# Antibody edits at the surface of NusA

The target is NusA, a probable transcription termination protein from Halococcus morrhuae. The site spans two helical stretches and their adjoining loops, mixing leucines with charged side chains.

Target sequence: MRVTLSDTALRHIALFEDVTGASAVDCLVDDDRVCFLVATGEMSDAIGPDGTTVEQVEERLDKRVSLVENADTAELFVANALAPAVVHNVTISENASTVAYAEVDRADTGVAIGRDGETIETARRLAERQFDIDDIELA

Starting antibody Fv: VH: EVQLVQSGAEVKKPGSSVKVSCKASGYTFSRYNIGWVRQAPGQGLEWMGNIDPSLGRTHYAQKFQGRVTITADESTTTAYMELSGLTSDDTAVYYCAREYWGSGFDYWGQGTTVTVSS VL: EIVLTQSPDFQSVTPKEKVTITCRASQIISSYLHWYQQKPDQPPKLLIEHADQSISGVPSRFSGSGSGTDFTLTINGLEAEDAGTYYCQQSYEMPDTFGPGTKVDIK

In silico complex, binder last:
């Protein structure tokens, strides 16, 4: 999957990669937050000991940072984007639109939605960009 | 060793164009952006635009939009800046410089003096 | 576009003294601020990138600090060879822009 990255996103990715040593394949830039789609297997480098590395990125960007681990399949990708919520299963339905149905552990529904819906909305944006998924529904 | 070597000084008449070359060596050309910065006599530095050689994507300062064209040729590892509609206000030293996506300009060309006179 | 201002415009400084140059941005630019030294008839030379990151080959007497809108370049123990003009530059938002420069002379 190839996505178009803005100049701002590319500059933020470059800073992220310099600070963390991890690679980012996508970047969502908002006024007060940034989300990096981190290359598979590189989340621990991005986070660093006790979260200190990602905190350095936050300090340099003067924005909150969230991280999502990339995946090769839409199902795993959606599950990763809803982390740390426990996702038992993801089913992709392709009818008039493409919808991912994520079976989230009952105790984690609030975590999957996130404060002000930020987690689920970020997951939807990344899934649309990377997999052409039109929506994510929690089941 | 990283080097950026620019073409020689030019004297131009008002209304004409100038094209400055910037030959890069000592690194993977497509991995870094090339920016163009000018400096009028006794004045500060002015960013004109840049190019990502791998994507061919350019960005220009508003002041130069429509008059500047920046290109790159990966086969010769050379970037070019062409400025049209020259006036005496365009008399300056023109630099090319290397940058990695929002980093500082770590290597600079030697500069190309362009003099615009009637 | 983002305007950078520098202070002071000019300093005449005794060797071995400390030099402090400030750069202020018209909006928050996070840490996307770089410092350059330029000597007469030479291209600029990168001293510090991303506010406080040192550059290989640059003497350790040069250091940078700040984030957001207020940034400082410090030369701790000025040497005669440090005379020149110092520029800040932001790369947070295109067009990239430079400060107007601070000229440092040896007294």
């Amino acid at each position: 999957m190839r996505v178009t990255l803005s100049d701002t996103a590319l500059r933020h990715i470059a800073l992220f990669e310099d600070v963390t040593g991890a690679s980012a394949v996508d970047c969502l830039v908002d006024d007060d937050r940034v989300c990096f789609l981190v290359a598979t297997g590189e989340m621990s480098d991005a986070i660093g000991p006790d979260g200190t590395t990602v905190e350095q990125v936050e300090e340099r960007l003067d924005k909150r940072v969230s991280l999502v681990e990339n995946a090769d399949t839409a199902e795993l990708f959606v599950a990763n984007a809803l982390a740390p919520a426990v996702v038992h299963n993801v089913t992709i339905s392709e009818n008039a639109s493409t919808v991912a149905y994520a079976e989230v552990d009952r105790a984690d529904t609030g975590v999957a939605i996130g404060r002000d819906g930020e987690t689920i909305e970020t997951a939807r944006r990344l899934a649309e960009r990377q997999f052409d998924i039109d929506d994510i529904e929690l089941a | 060793e990283v080097q950026l070597v620019q073409s020689g000084a030019e004297v131009k008449k008002p209304g004409s164009s100038v094209k400055v070359s910037c030959k890069a060596s000592g690194y993977t050309f497509s991995r870094y952006n090339i920016g163009w910065v000018r400096q009028a006599p006794g004045q500060g530095l002015e960013w004109m635009g840049n190019i990502d050689p791998s994507l061919g994507r350019t960005h220009y300062a508003q002041k130069f939009q429509g008059r500047v064209t920046i290109t790159a040729d990966e086969s010769t590892t050379t970037a070019y800046m062409e400025l049209s509609g020259l006036t005496s206000d365009d008399t300056a030293v023109y630099y090319c410089a290397r940058e990695y996506w929002g980093s500082g300009f770590d290597y600079w060309g030697q500069g190309t003096t362009v003099t615009v006179s009637s | 576009e983002i305007v950078l201002t520098q202070s002071p415009d000019f300093q005449s400084v005794t060797p071995k003294e400390k030099v402090t140059i400030t750069c202020r941005a018209s909006q928050i630019i996070s840490s996307y601020l770089h410092w350059y030294q330029q000597k007469p008839d030479q291209p600029p030379k990168l001293l510090i990138e991303h506010a406080d990151q040192s550059i290989s080959g640059v003497p350790s007497r040069f250091s940078g600090s700040g984030s957001g809108t207020d940034f400082t370049l410090t030369i701790n123990g000025l040497e005669a060879e440090d005379a020149g003009t110092y520029y800040c530059q932001q790369s947070y938002e295109m067009p990239d822009t430079f400060g107007p420069g601070t000229k440092v002379d040896i007294k």

Every complex here is a model and every outcome a prediction, with nothing measured. Binder residues carry H: for the heavy chain or L: for the light, while target residues have no prefix. Numbering is sequential along each chain.

## L:S30Y + L:S31Q + L:H50L

L:S30 hydrogen-bonds to the backbone of L61, and L:S31 and L:H50 bond to R60. What happens when they become tyrosine, glutamine and leucine?

Predicted affinity is far lower than for the start, which remains the current lead. No reliable pose emerges. Larger side chains may crowd the target backbone, but no single edit can be blamed.

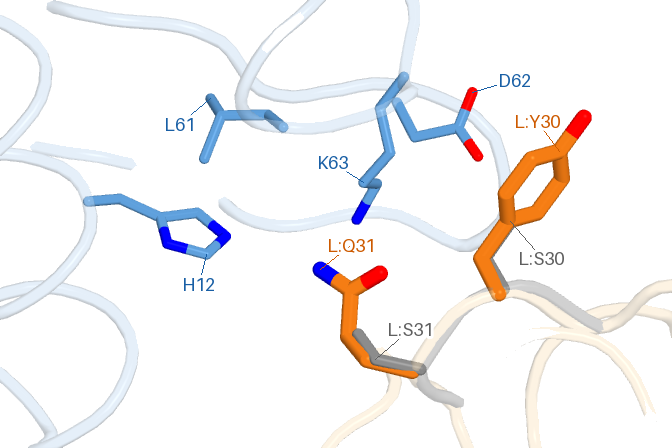
L:S31Q and L:S30Y with H12, L61, D62 and K63, showing old side chains in gray, new ones in orange and target residues in blue. These views use one predicted model apiece and draw its polar contacts as dashes; the text follows the consensus of the predictions, so the two can differ.

## H:E99Y + L:S31K + L:S91D

H:E99 grazes R11, L:S31 bonds to R60, and the backbone of L:S91 bonds to R11. How do tyrosine, lysine and aspartate fare in their places?

Computed binding goes down sharply, and the edits are dropped. The complex is too uncertain to read contacts from, though a lysine beside R60 could bring charge repulsion.

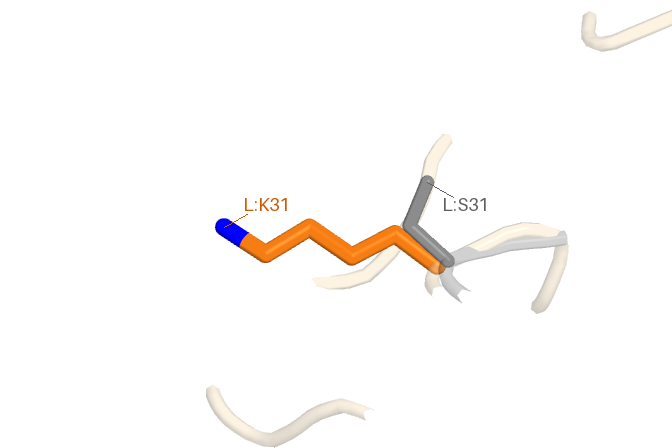
A close view of L:S31K.

## H:D52I + L:H50Y + L:M94T

H:D52 has no lasting target contact, L:H50 bonds to R60 through its backbone, and L:M94 rests against D7 and R11. What do isoleucine, tyrosine and threonine do here?

This design is predicted to bind far better and becomes the current lead. L:Y50 lies against L15, H:I52 brushes D7, and L:T94 lightly meets D7 and R11. Contact with A14 passes from H:Y100 to H:W101. Removing a negative charge near D7 may help, as may a shorter side chain beside R11, but the credit cannot be divided.

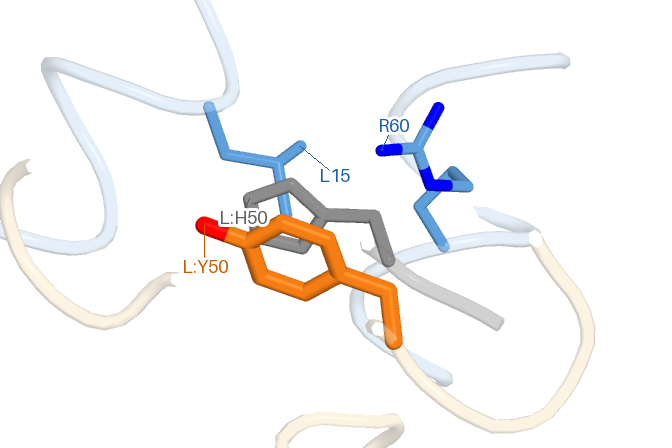
L:H50Y with target residues L15 and R60.

## L:S91I + L:T94M

The backbone of L:S91 bonds to R11, and L:T94 skims D7 and R11. What if the first becomes isoleucine and the second returns to methionine?

Predicted affinity is much lower, so the current lead stands. The binder has no dependable placement. Two larger hydrophobic groups might crowd R11, which pairs with L:D96.

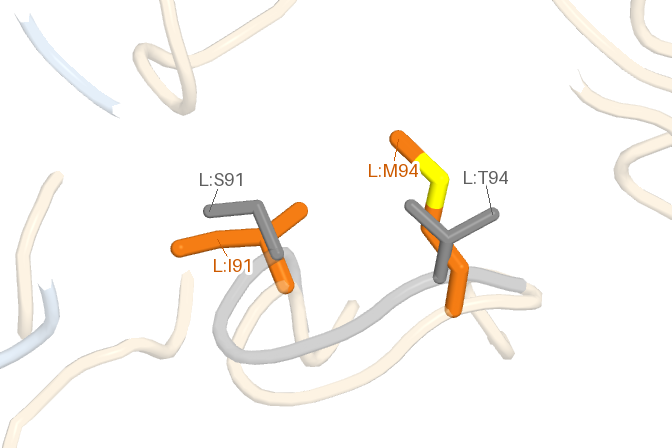
A close view of L:S91I and L:T94M.

## L:Y50H + L:Q53E + L:T94M

L:Y50 contacts L15, L:Q53 leans on R60, and L:T94 grazes D7 and R11. What follows from restoring histidine and methionine while placing glutamate at L:53?

Computed binding falls steeply, and none of the edits is kept. Without a trustworthy pose, contacts offer no explanation. Methionine at L:94 is shared with the previous step, which makes it a suspect, though it is not tested alone.

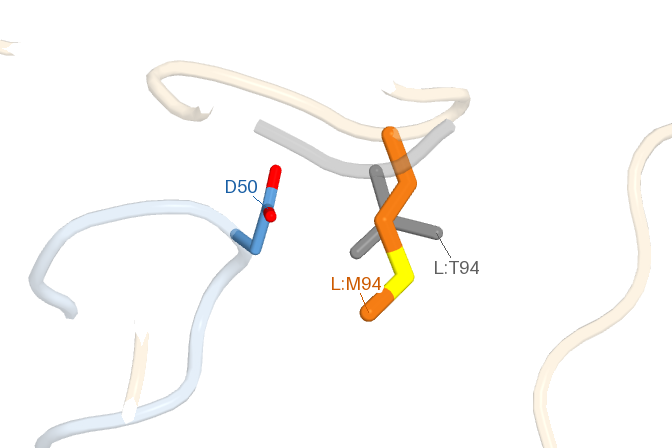
L:T94M with target residue D50.

## L:S30N

L:S30 sits against L61 and hydrogen-bonds to its backbone. How does asparagine compare?

The variant is predicted to bind far worse and is set aside. Its pose is unresolved. Asparagine can also form hydrogen bonds, so its extra size is a plausible cause.

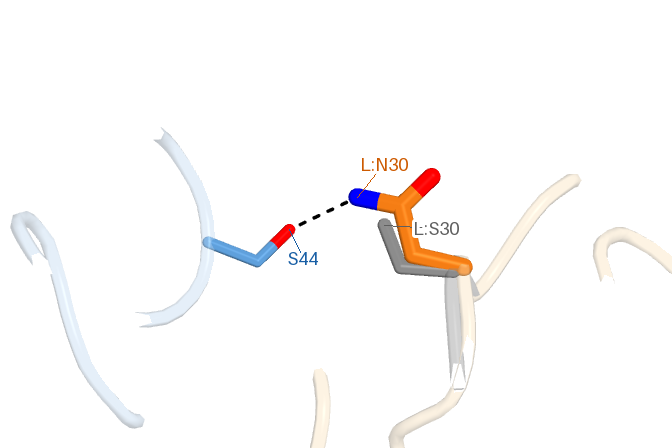
L:S30N with target residue S44.

## L:S30D

What if the same serine, bonded to L61, becomes aspartate?

Predicted affinity is again far lower, and serine stays. The model settles on no clear arrangement. Aspartate is about as large as asparagine, suggesting limited room, and its charge may also be unwelcome near D62.

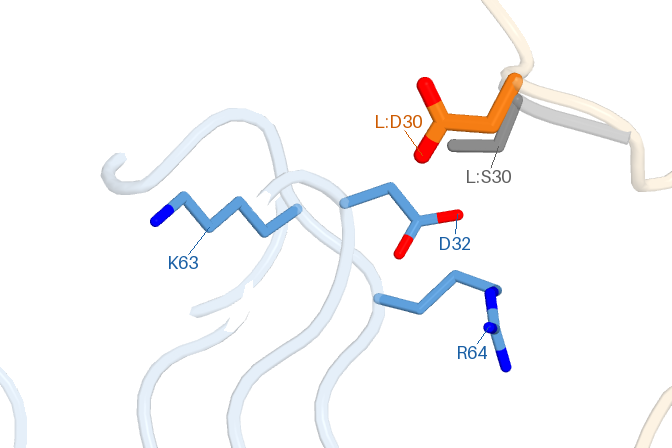
L:S30D with target residues D32, K63 and R64.

## L:S30A

L:S30 offers L61 both packing and a hydrogen bond. What happens with alanine, which lacks the hydroxyl?

Computed binding goes up, and L:S30A joins the current lead. Alanine still nestles against L61 without the bond. Small size seems to matter more than polarity here, which fits the results with asparagine, aspartate and the combination containing tyrosine.

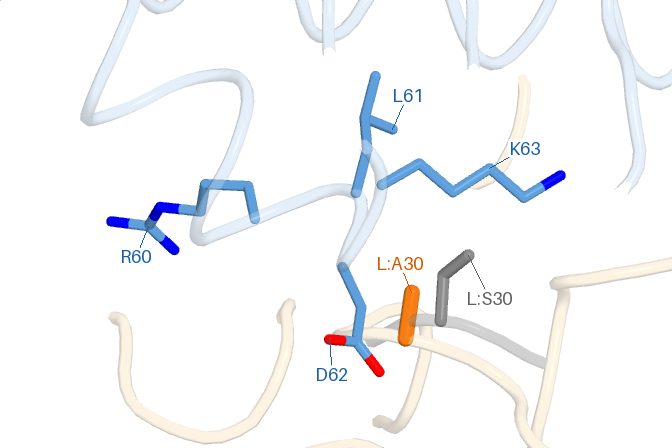
L:S30A with target residues R60, L61, D62 and K63.

## L:Y32W

L:Y32 lies among R11, H12, L15 and L61, hydrogen-bonding to H12 and the backbone of R11. How does tryptophan do in this spot?

It is predicted to bind worse, so tyrosine is retained. Tryptophan touches the same residues but makes neither bond. H:Y100 gains contact with D18 and H:W101 with R11, while H:R57 and H:H59 lose their links to D7 and L:A30 leaves L61. The larger ring probably shifts the whole binder.

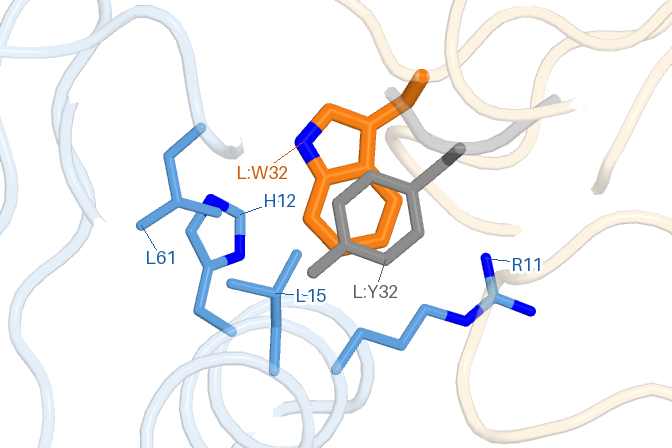
L:Y32W with target residues R11, H12, L15 and L61.

## L:I28H

L:I28 only just reaches D62. What does histidine change?

Predicted affinity is lower, and the edit is discarded. Histidine rests on D62 and hydrogen-bonds to it, and the backbone of L:Y92 gains a bond to T8. However, L:S31 loses its backbone-to-backbone bond with R60, and both it and L:Q53 stop packing there. The loosening around R60 likely outweighs the gains.

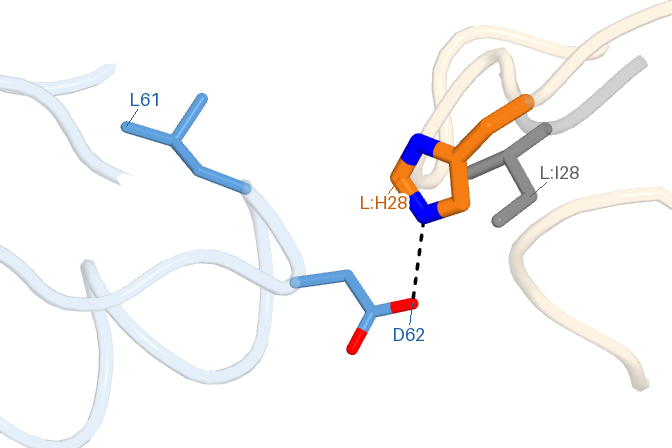
L:I28H with target residues L61 and D62.

## L:I28R

And if L:I28, with its faint contact to D62, becomes arginine?

Computed binding rises slightly, and the edit is carried forward. Arginine forms a salt bridge with D62. Its long, flexible side chain may reach the carboxylate without disturbing the contacts around R60.

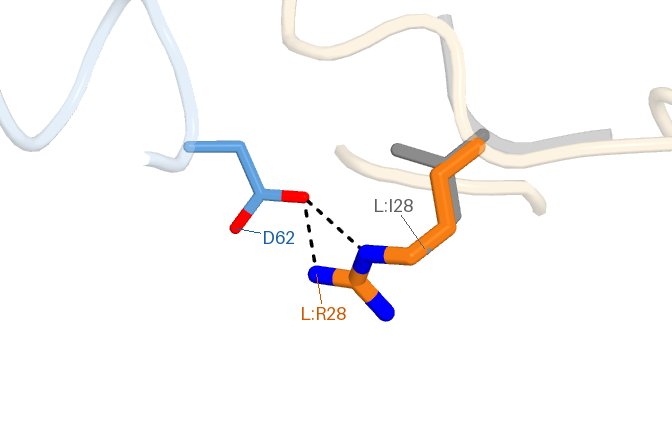
L:I28R with target residue D62.

## L:Y32V + L:Y92L

L:Y32 contacts R11, H12, L15 and L61, while L:Y92 hydrogen-bonds to K63. What comes of exchanging these tyrosines for valine and leucine?

The design is predicted to bind much worse, and both tyrosines stay. No credible pose is available. Neither replacement has a ring or a hydroxyl, so lost packing and hydrogen bonds are likely, although each edit's share is unknown.

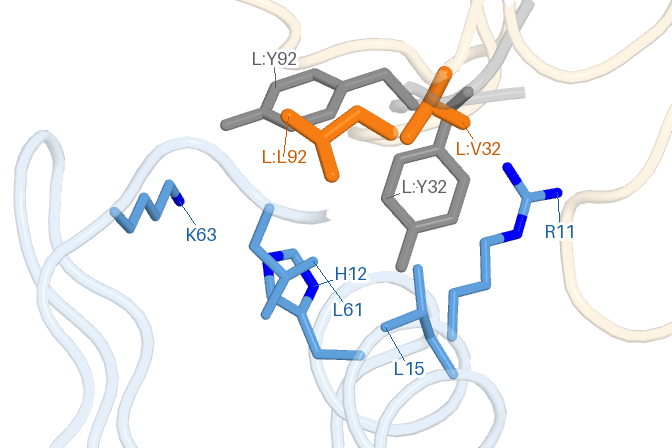
L:Y32V and L:Y92L with target residues R11, H12, L15, L61 and K63.

## H:N50Y + H:W101Y

H:N50 has a glancing contact with R11, and H:W101 covers L10 and A14. What does tyrosine at both positions do?

Predicted affinity is higher, making this the current lead. H:Y50 hydrogen-bonds to D7, and H:Y101 lies against L10 and R11. Another donor for the D7 carboxylate could explain the gain, as could a ring better fitted to the helix, but the edits are not separated.

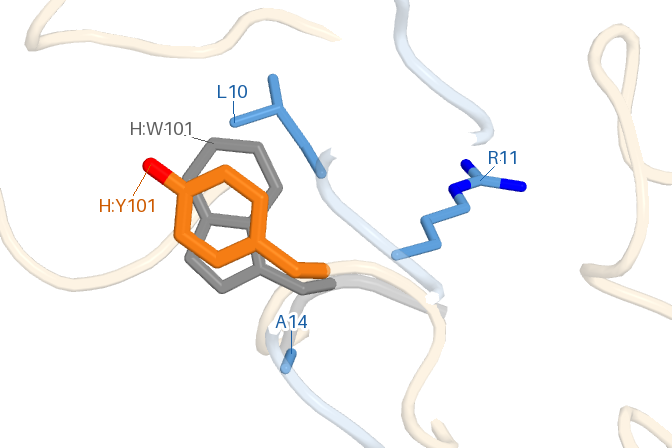
H:W101Y with target residues L10, R11 and A14.

## H:H59Y

H:H59 hydrogen-bonds to D7. What is the effect of tyrosine there?

Computed binding is about the same, and histidine remains. Tyrosine only brushes D7, while L:S31 gains a hydrogen bond to R60. These changes may offset each other, or D7 may be adequately served by H:Y50 and H:R57.

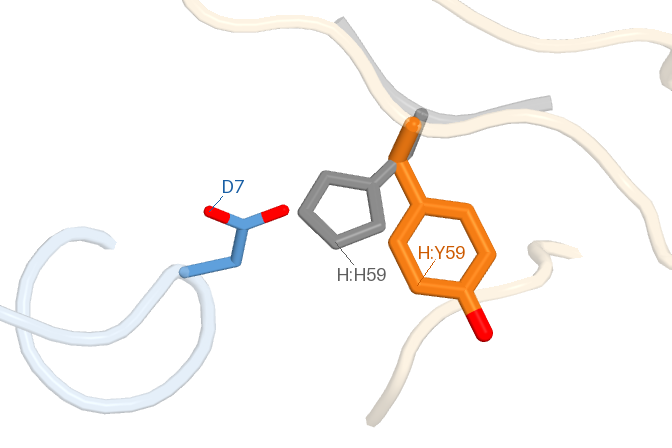
H:H59Y with target residue D7.

## L:Y50S

L:Y50 rests on L15 and bonds to R60 through its backbone. What happens when it shrinks to serine?

Predicted affinity is essentially unchanged, and the current lead keeps tyrosine. Serine preserves the backbone bond but gives up L15. The ring therefore seems dispensable, a caution against crediting it for the earlier gain from the step containing L:H50Y.

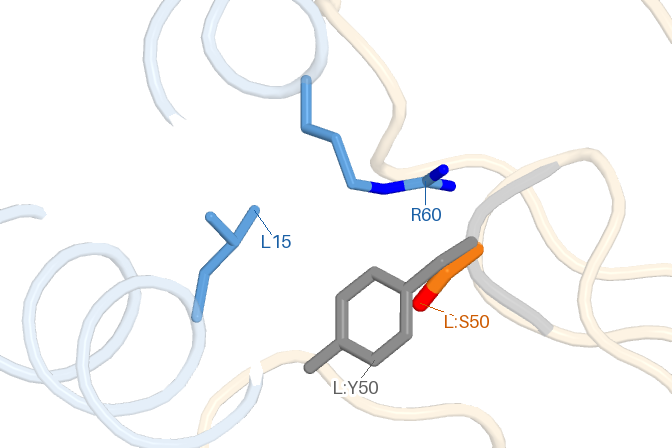
L:Y50S with target residues L15 and R60.

## The resulting design

The best design overall carries H:N50Y + H:D52I + H:W101Y + L:I28R + L:S30A + L:H50Y + L:M94T. It is predicted to bind far better than the start, and its interface is modelled with confidence.

Final sequence: VH: EVQLVQSGAEVKKPGSSVKVSCKASGYTFSRYNIGWVRQAPGQGLEWMGYIIPSLGRTHYAQKFQGRVTITADESTTTAYMELSGLTSDDTAVYYCAREYYGSGFDYWGQGTTVTVSS VL: EIVLTQSPDFQSVTPKEKVTITCRASQRIASYLHWYQQKPDQPPKLLIEYADQSISGVPSRFSGSGSGTDFTLTINGLEAEDAGTYYCQQSYETPDTFGPGTKVDIK

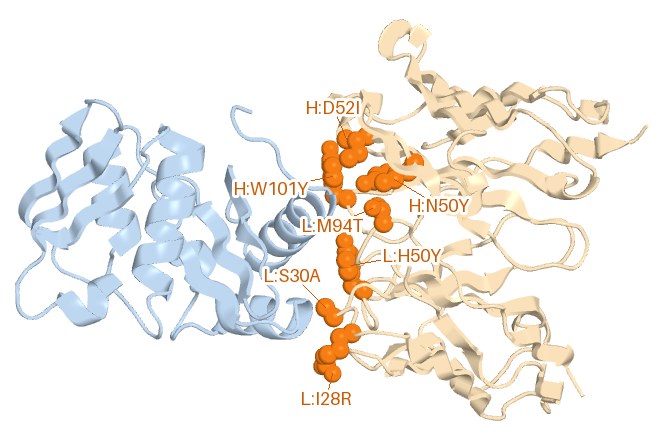
The whole final complex, with the target pale blue, the binder pale orange and side chains that differ from the start as orange spheres.

## What does this target want from a binder?

The predictions favor complementary partners for the site's charges. D7 takes a salt bridge from H:R57 and hydrogen bonds from H:Y50 and H:H59, R11 pairs with L:D96, and R60 with L:D52. Arginine at L:28 adds a slight benefit opposite D62.

Between these charges, the models favor tyrosine at L:32, where it combines packing with bonds to R11 and H12, and a small residue at L:30, with alanine the best tried. Aromatic rings at H:100 and H:101 cover L10, R11 and A14. The serines at L:31 and L:91 hold R60 and R11, though they are replaced only in combinations. L:50 and H:59 each tolerate a substitution.

The predictions argue against anything larger than serine at L:30, tryptophan at L:32 and histidine at L:28. More tentatively, they disfavor bulk at L:91 and L:94, and an acid at H:52 near D7.